# Fitting an antibody to the helices of FliT

The helices of flagellar protein FliT from Ramlibacter posed a mixed chemical problem. Leucines, isoleucines and aromatic rings lay among arginines and acidic residues, so a binder had to cover greasy surface while accommodating charges that are costly to take out of water.

The target sequence was: MTGSKLLRHYGALESASSEMLDAARKGDWDSVCRLEAACVVVIAQLRALAEEQPLPAAEQPERLRILRTILSNDAEIRRITQPLPAMIEMPVSGMTLH

The starting antibody Fv was: VH: EVQLVESGGGLVQPGGSLRLSCAASGFTSDFYMTHWVRQAPGKGLEWVASILWDLDRIYYADSVKGRFTISADTSKNTAYLQMNSLRAEDTAVYYCARIQFVLFRLLTSYWGQGTLVTVSS VL: DIQMTQSPSSLSASVGDRVTITCRASQSIFPFVAWYQQKPGKAPKLLIYSTSNLQSGVPSRFSGSRSGTDFTLTISSLQPEDFATYYCQQYASPPSTFGQGTKVEIK

Co-folded model of the target and the binder:
């Protein structure tokens, strides 16, 4: 992982999110819960770093890609928890959670 | 220090409108989602609406769809709830709340003090 | 909508008692359950997220657990400052829903 310290923390969140999805697919919900707790720590560190310096403008597209990946993983983890079609959600802004 | 301050509550007649504001201070991360949650007198908590800070994702409870509009002004670090066509059953303390990370976007971590909305003839 | 049926509605206990509060979800929602404490005239405070994860700054006497769709908040040794109303919340799917609350009274 390259880039600013801030961007590396976003990358750690993306990695944890992907591990959570893998764990959820295997039914390992203990790991999902543990990884969520680890993410709370990383976000606290991210918040502290952001107070010292903003993310460079050139890194904003990668931040957004990471956030969208995390949101996609979150939606899939929630789908695994709950059977379709009861979980189909239609966002107001035209975005689909599926 | 992290603070959320609601304002804009008050007394309004049925069919009226109010705009609530939620001003945030002490937040240095834009990795959060803003929620409105209400509590009718002597009742429990009811989620109302949510907005994701970096994406145009907005969610409403069925009880308020078409009547309430959530929005945000990131330059002022403020979220809004426009409440139209108010009914007596909308009477409640309205809290704004924020979650710090995306995986808990429907979970609330920080809460304001609340602002009272009373809808009465 | 996912319903959270919380029990009991109220309870009385002495300082030092073990207190348990249960929420039953109307469908599968694990692990997306949180617990809140609310004192009169105050906003709710997050205690537990993801079923069993303790929020930072919350005393270790609070814990969360699950059996199927039944979720439990436990206070291992009740303290005077624990007098409050407690709510469970599911955040698996919008609309996010809360249990009706449990008022804990110290006697």
């Amino acid at each position: 992982m390259t880039g600013s310290k801030l961007l590396r923390h976003y990358g750690a969140l993306e990695s944890a999110s992907s591990e959570m999805l893998d764990a959820a697919r295997k039914g390992d919900w203990d790991s999902v819960c543990r990884l969520e707790a680890a993410c709370v720590v990383v976000i606290a560190q991210l918040r502290a770093l952001a107070e010292e310096q903003p993310l460079p403008a050139a890194e904003q597209p990668e931040r957004l890609r990471i956030l969208r990946t995390i949101l996609s993983n979150d939606a899939e983890i929630r789908r695994i928890t709950q059977p379709l079609p009861a979980m189909i959600e239609m966002p107001v802004s035209g975005m689909t959670l599926h | 220090e992290v603070q959320l301050v609601e304002s804009g509550g008050g007394l309004v007649q049925p069919g009226g409108s109010l705009r609530l504001s939620c001003a945030a201070s002490g937040f240095t991360s834009d990795f959060y989602m803003t929620h409105w949650v209400r509590q009718a007198p002597g009742k429990g908590l009811e989620w109302v609406a949510s907005i994701l800070w970096d994406l145009d994702r907005i969610y409403y409870a069925d009880s308020v769809k078409g009547r309430f509009t959530i929005s945000a002004d990131t330059s002022k670090n403020t979220a809004y709830l426009q409440m139209n066509s108010l009914r007596a059953e909308d009477t409640a303390v309205y809290y704004c709340a924020r979650i710090q990370f995306v995986l808990f976007r429907l979970l609330t971590s920080y809460w304001g003090q609340g602002t009272l909305v009373t809808v009465s003839s | 909508d996912i319903q959270m049926t919380q029990s009991p509605s109220s309870l009385s206990a002495s300082v030092g008692d073990r207190v348990t509060i249960t929420c039953r979800a109307s469908q599968s929602i694990f692990p997306f359950v949180a617990w809140y404490q609310q004192k009169p005239g105050k906003a709710p405070k997050l205690l537990i997220y993801s079923t069993s994860n303790l929020q930072s700054g919350v005393p270790s006497r609070f814990s969360g657990s699950r059996s199927g769709t039944d979720f439990t908040l436990t206070i291992s040794s009740l303290q005077p400052e624990d007098f409050a109303t407690y709510y469970c919340q599911q955040y698996a799917s919008p609309p996010s829903t809360f249990g009706q609350g449990t008022k804990v009274e110290i006697k």

All structures and binding effects here were computed, and none was tested by experiment. The prefixes H: and L: mark the antibody's heavy and light chains, and target residues have no prefix. Numbering runs sequentially along each chain, without an antibody numbering scheme. Each variant was built on, and compared with, the best design so far, called the working design.

## The light chain beside Arg78

The first edit, L:p.Ala92Glu, was a predicted loss. L:Ala92 had hydrogen-bonded to Arg78 through its backbone, an interaction that needs no charged side chain. Glutamate near arginine might seem attractive, but the variant could not be placed reliably on the target, leaving no new contacts to explain the result.

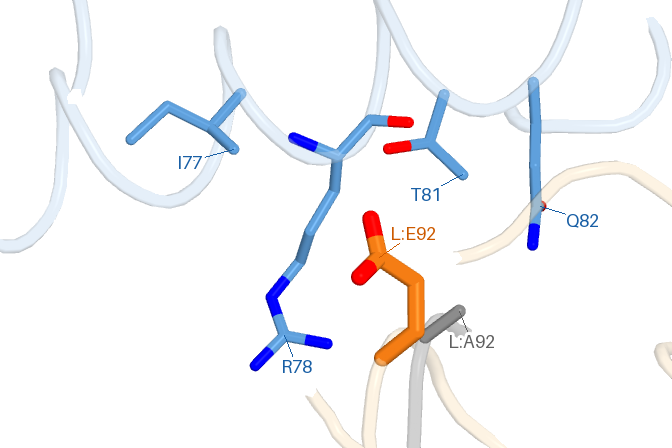
L:p.Ala92Glu is overlaid on the earlier pose, with the old side chain gray, the new one orange, and target residues Ile77, Arg78, Thr81 and Gln82 blue. In every panel, a dashed line is a polar contact in that particular model; only those that persist from model to model count as bonds in the text.

Pairing L:p.Phe32Arg with L:p.Ala92Glu also gave a poorer predicted binder. L:Phe32 had rested against Ile77 and Arg78, so arginine there may have traded useful packing for charge repulsion. No dependable pose emerged, however, and the glutamate had already been unfavorable alone. The starting sequence remained the working design.

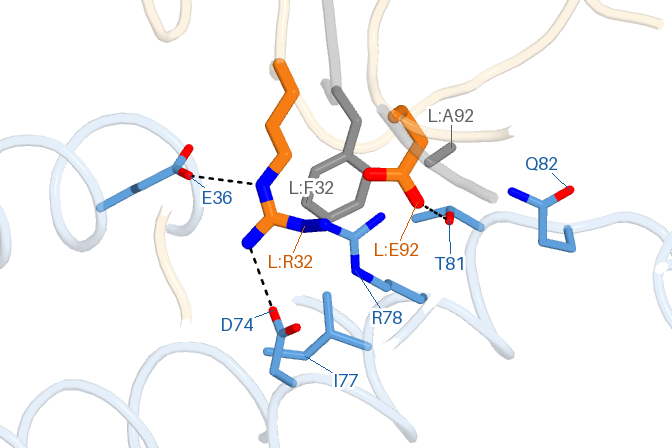
L:p.Phe32Arg and L:p.Ala92Glu are shown with Glu36, Asp74, Ile77, Arg78, Thr81 and Gln82.

## Around Leu71 and Arg63

The combination of H:p.Arg57Ile and L:p.Pro94Tyr was computed to be favorable and became the working design. H:Arg57 had leaned on Leu71, and isoleucine kept that contact without carrying a charge, plausibly a better match for leucine. Neither proline nor tyrosine at L:94 touched the target consistently at this stage. The gain could not be assigned to either edit alone.

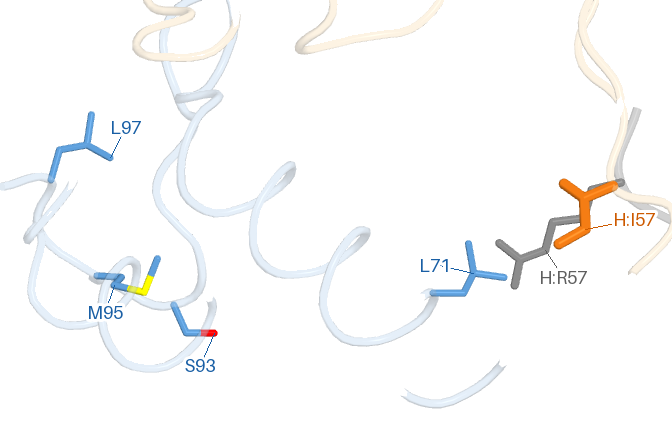
H:p.Arg57Ile is shown with Leu71, Ser93, Met95 and Leu97.

With H:p.Asp54Lys and L:p.Ser50His, the antibody was far less likely to bind, by the model, and both edits were dropped. H:Asp54 had formed a salt bridge with Arg63, and L:Ser50 a hydrogen bond with Glu36. Lysine reversed the charge facing the arginine, while histidine demanded more room than serine. Either could have been disruptive, but the modeled pose was too uncertain to tell.

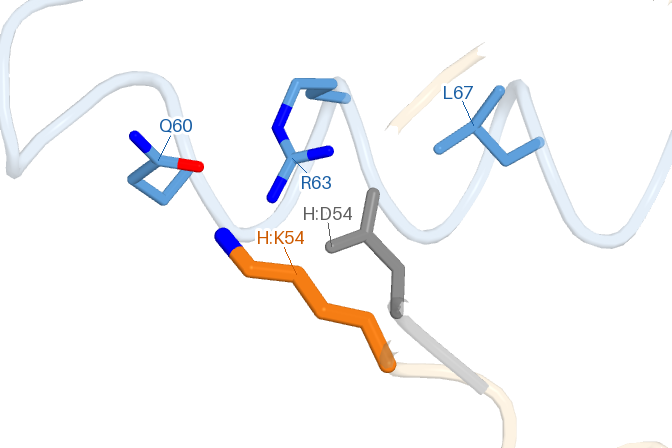
H:p.Asp54Lys is shown with Gln60, Arg63 and Leu67.

## Aromatic side chains along the helices

H:p.Phe101Tyr was expected to hurt and was not kept. In the third heavy-chain loop, phenylalanine had nestled among Leu13, Ile43 and Ile70. Tyrosine met Leu71 instead, and the antibody shifted on the target. The added hydroxyl probably suited that nonpolar patch poorly at the tip of an already large ring.

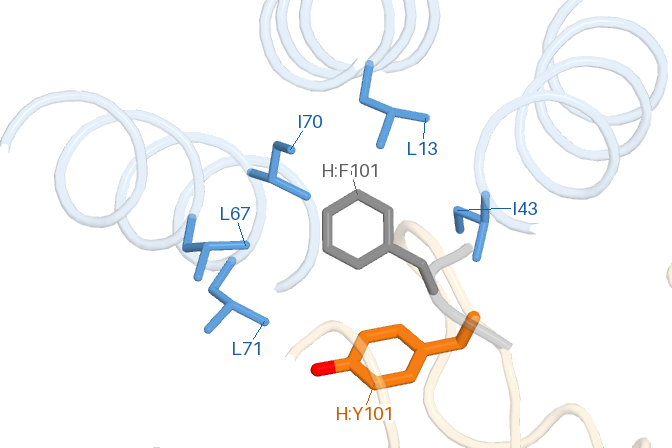
H:p.Phe101Tyr is shown with Leu13, Ile43, Leu67, Ile70 and Leu71.

A variant carrying L:p.Phe32Asp and L:p.Tyr94Val came out as a predicted loss. The ring at L:32 had covered Ile77 and Thr81, whereas aspartate formed a salt bridge with Arg78. Position L:94 still had no stable contact. The pose moved, bringing H:Phe104 against Met20 and Ile77, but the new interactions apparently did not repay what was given up. The working design stood.

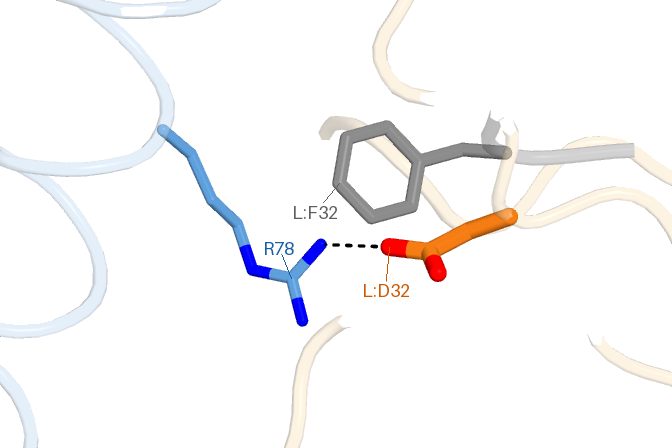
L:p.Phe32Asp is shown beside Arg78, with the earlier binder overlaid on the new pose.

Together, H:p.Phe31His, L:p.Tyr91Glu and L:p.Ala92Tyr were computed to be strongly unfavorable and were discarded. H:Phe31 had lain against Tyr10 and Leu67, L:Tyr91 had grazed Glu36 and Arg78, and the L:Ala92 backbone had hydrogen-bonded to Arg78 and Gln82. A more polar ring, a new charge and extra bulk arrived at once, and without a trustworthy pose their effects could not be separated.

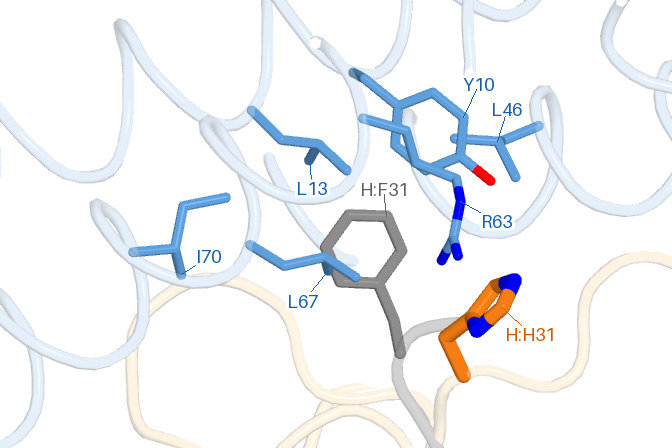
H:p.Phe31His is overlaid on the earlier pose among Tyr10, Leu13, Leu46, Arg63, Leu67 and Ile70.

H:p.Asp30Tyr, H:p.Phe104Tyr and L:p.Ile29Thr produced a large predicted loss and were also set aside. H:Asp30 had touched and hydrogen-bonded to Tyr10 while pairing with Arg63. H:Phe104 had only brushed Arg78, as L:Ile29 had Thr81. Removing the aspartate's charge was therefore a reasonable suspect, though the variant gave no clear binding arrangement to check.

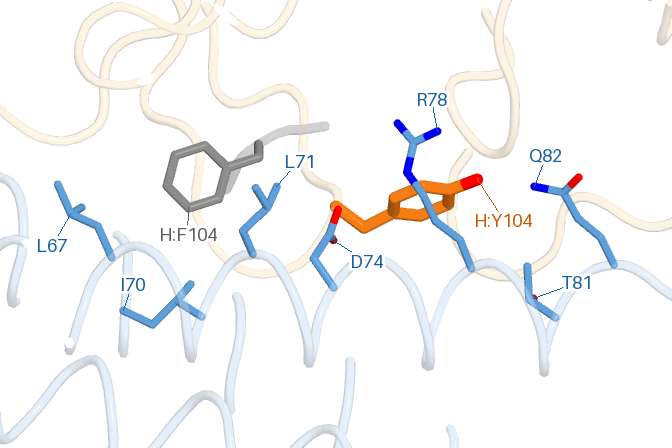
H:p.Phe104Tyr is overlaid on the earlier pose, with target residues including Ile70, Leu71, Asp74 and Arg78.

H:p.Phe101Asn with L:p.Gln27Asn made a better predicted binder, and both edits were carried forward. H:Asn101 gave up the ring's contacts with Leu13, Ile43 and Ile70 without finding a steady partner, while L:27 exchanged a glancing touch on Pro83 for one on Gln82. Elsewhere, H:Thr28 reached Glu51 and H:Leu103 reached Ser17, and H:Asp30 lost its hydrogen bond to Tyr10. A smaller residue may have let the loop settle in a way tyrosine could not, but the contacts offered no clear explanation, and neither edit was tested alone.

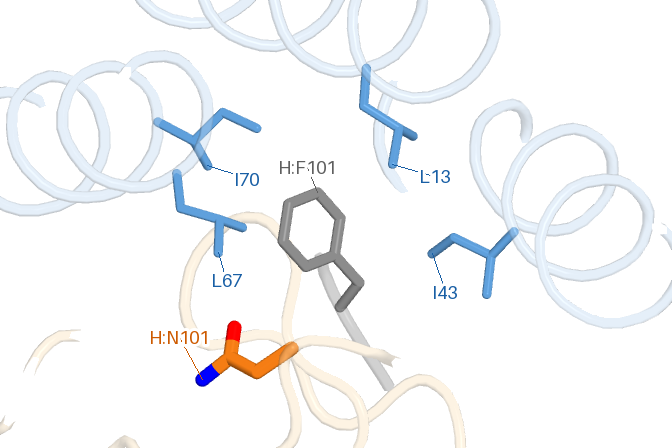
H:p.Phe101Asn is shown with Leu13, Ile43, Leu67 and Ile70.

## The edges of the interface

On this new background, L:p.Ala92Glu was again expected to hurt. Glutamate preserved the backbone hydrogen bond to Arg78, added hydrogen bonds to Thr81 and Gln82, and lay against Gln82. H:Asp30 even regained its bond to Tyr10. The cost of partly burying a charge may have outweighed these additions, and alanine stayed.

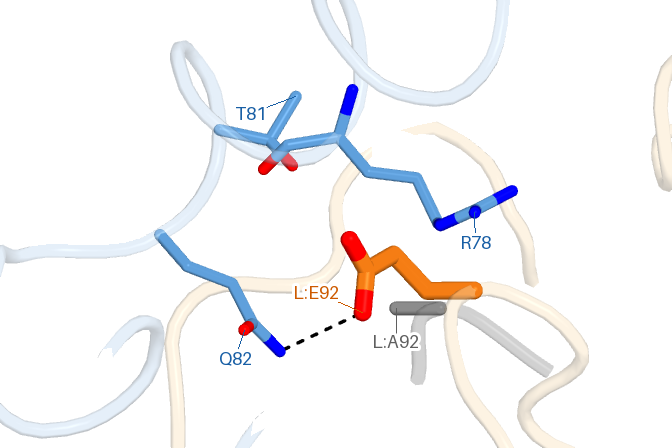
L:p.Ala92Glu is shown with Arg78, Thr81 and Gln82.

The single edit H:p.Ile58Thr brought a predicted gain and joined the working design. Neither side chain had a lasting target contact, and H:Leu55 lost its packing against Leu71. The contacts did not explain the improvement, although an indirect effect on the second heavy-chain loop was possible.

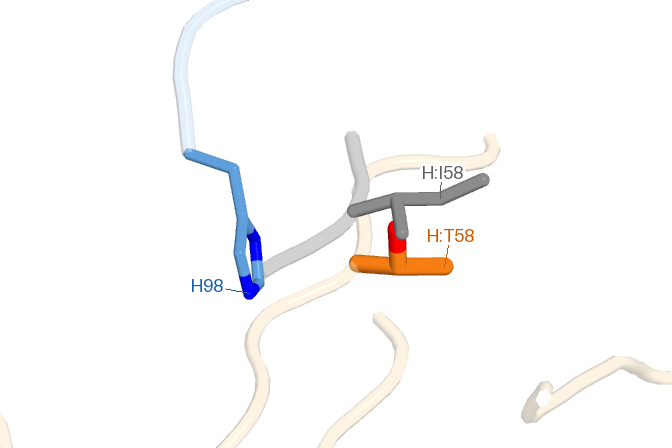
H:p.Ile58Thr is shown with target residue His98.

## The Trp29 to Arg47 helix and its neighbors

Combining L:p.Phe32Trp with L:p.Tyr49Gly left a much poorer predicted binder, which was rejected. Tryptophan retained contacts with Trp29, Ile77 and Thr81 and added Val32. Glycine, however, abandoned the patch of Glu36, Ala37 and Val40 that the framework tyrosine had covered. Hydrogen bonds from H:Tyr110 to Arg47 and from the L:Ser28 backbone to Gln82 disappeared, as did packing between L:Ser50 and Cys33. Losing the L:49 ring seemed a likely cause, though the bulkier tryptophan could have contributed.

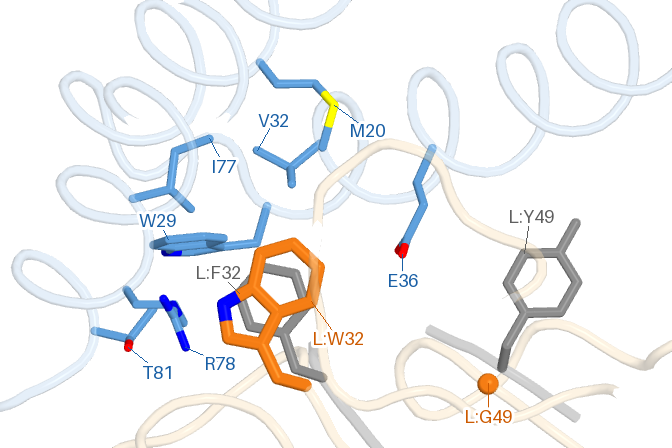
L:p.Phe32Trp and L:p.Tyr49Gly are shown with target residues including Trp29, Val32, Glu36, Ile77 and Thr81.

H:p.Leu55Thr plus L:p.Tyr94Arg was computed to be highly unfavorable and went no further. Position H:55 switched from Arg68 to Leu64. L:Tyr94 had by now settled against Arg78, so its replacement put two positive charges close together, a plausible penalty. H:Asp56 gained a salt bridge with Arg68, H:Ile57 met Leu71 and H:Leu103 met Cys39, but heavy-chain contacts with Ala50, Leu67 and Arg47 were lost.

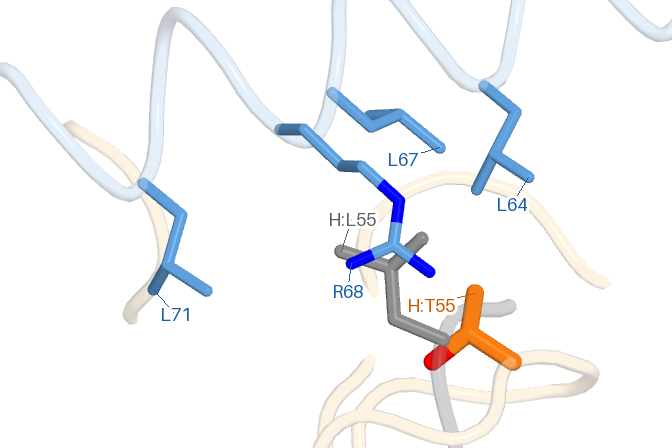
H:p.Leu55Thr is shown with Leu64, Leu67, Arg68 and Leu71.

With H:p.Tyr110Glu, L:p.Phe30Ala and L:p.Tyr49Phe, the antibody was more likely to bind, by the model, and all three edits were adopted. At H:110, a hydrogen bond to Arg47 became a salt bridge. L:Ala30 still touched Trp29 and also reached Thr81, suggesting that a large ring was unnecessary there. L:Phe49 covered Glu36, Ala37 and Val40 as tyrosine had, so the hydroxyl appeared dispensable. H:Thr28 lost contact with Ala50. Better charge pairing may have helped, but the credit belonged to the group.

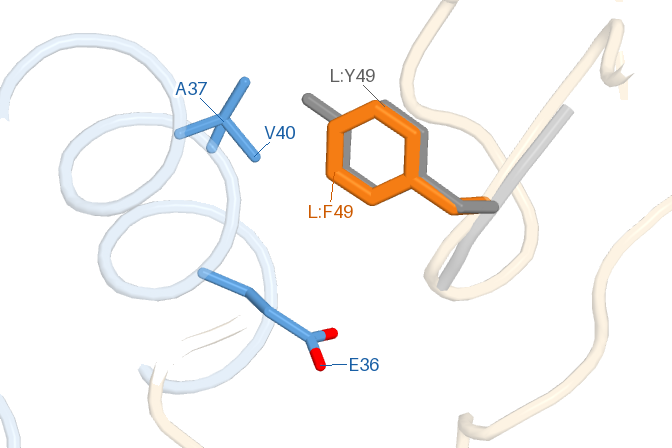
L:p.Tyr49Phe is shown with Glu36, Ala37 and Val40.

The variant with H:p.Phe104Ile, L:p.Asn27Arg and L:p.Ser50Pro was a predicted loss and was not retained. H:Phe104 had come to rest on Ile70 and Leu71, whereas isoleucine only skimmed Asp74 and Arg78. Position L:27 remained peripheral. Proline at L:50 touched Cys33 and Glu36 but could not supply serine's hydrogen bond to the glutamate. L:Phe49 also lost Ala37, L:Asn53 lost its bond to the Cys33 backbone, and H:Arg105 approached the like-charged Arg78. Both packing and polar pairing seemed to suffer.

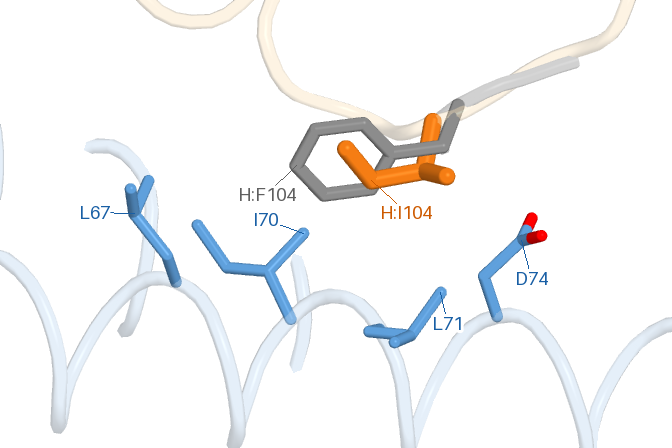
H:p.Phe104Ile is shown with Leu67, Ile70, Leu71 and Asp74.

## The whole interface

The best design carried H:p.Arg57Ile, H:p.Ile58Thr, H:p.Phe101Asn and H:p.Tyr110Glu, together with L:p.Gln27Asn, L:p.Phe30Ala, L:p.Tyr49Phe and L:p.Pro94Tyr. It was a far better predicted binder than the start, and its interface was modeled with confidence.

Its sequence was: VH: EVQLVESGGGLVQPGGSLRLSCAASGFTSDFYMTHWVRQAPGKGLEWVASILWDLDITYYADSVKGRFTISADTSKNTAYLQMNSLRAEDTAVYYCARIQNVLFRLLTSEWGQGTLVTVSS VL: DIQMTQSPSSLSASVGDRVTITCRASNSIAPFVAWYQQKPGKAPKLLIFSTSNLQSGVPSRFSGSRSGTDFTLTISSLQPEDFATYYCQQYASYPSTFGQGTKVEIK

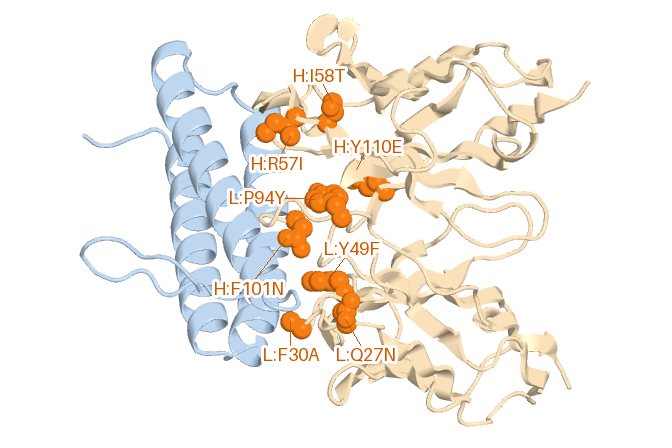
The final complex is shown with FliT pale blue, the antibody pale orange, and side chains that differ from the start as orange spheres.

The predictions favored a nonpolar center, with H:Val102, H:Leu103 and H:Phe104 covering Leu13, Met20, Ile43, Ile70 and Leu71, and H:Phe31 against Leu67. On the light chain they favored aromatic rings: L:Phe32 against Trp29, Val32, Ile77 and Thr81, L:Phe49 over Glu36, Ala37 and Val40, and L:Tyr94 beside Arg78. Alanine sufficed at L:30.

Around that packing, the favored design matched charges, pairing H:Asp54 with Arg63, H:Arg105 with Asp74 and H:Glu110 with Arg47. Glu36 took neutral hydrogen-bond donors, namely L:Ser50, L:Tyr91 and, in the final model, H:Asn101.

The clearest substitutions to avoid were glutamate at L:92 and tyrosine at H:101, each computed to be unfavorable alone. Grouped edits argued more tentatively against positive charge at H:54 or L:94, either charge at L:32, removing the ring at L:49, and replacing L:Ser50 or H:Phe104. Extra polar contacts did not guarantee a predicted gain, and the models favored charge pairing that left the neighboring packing intact.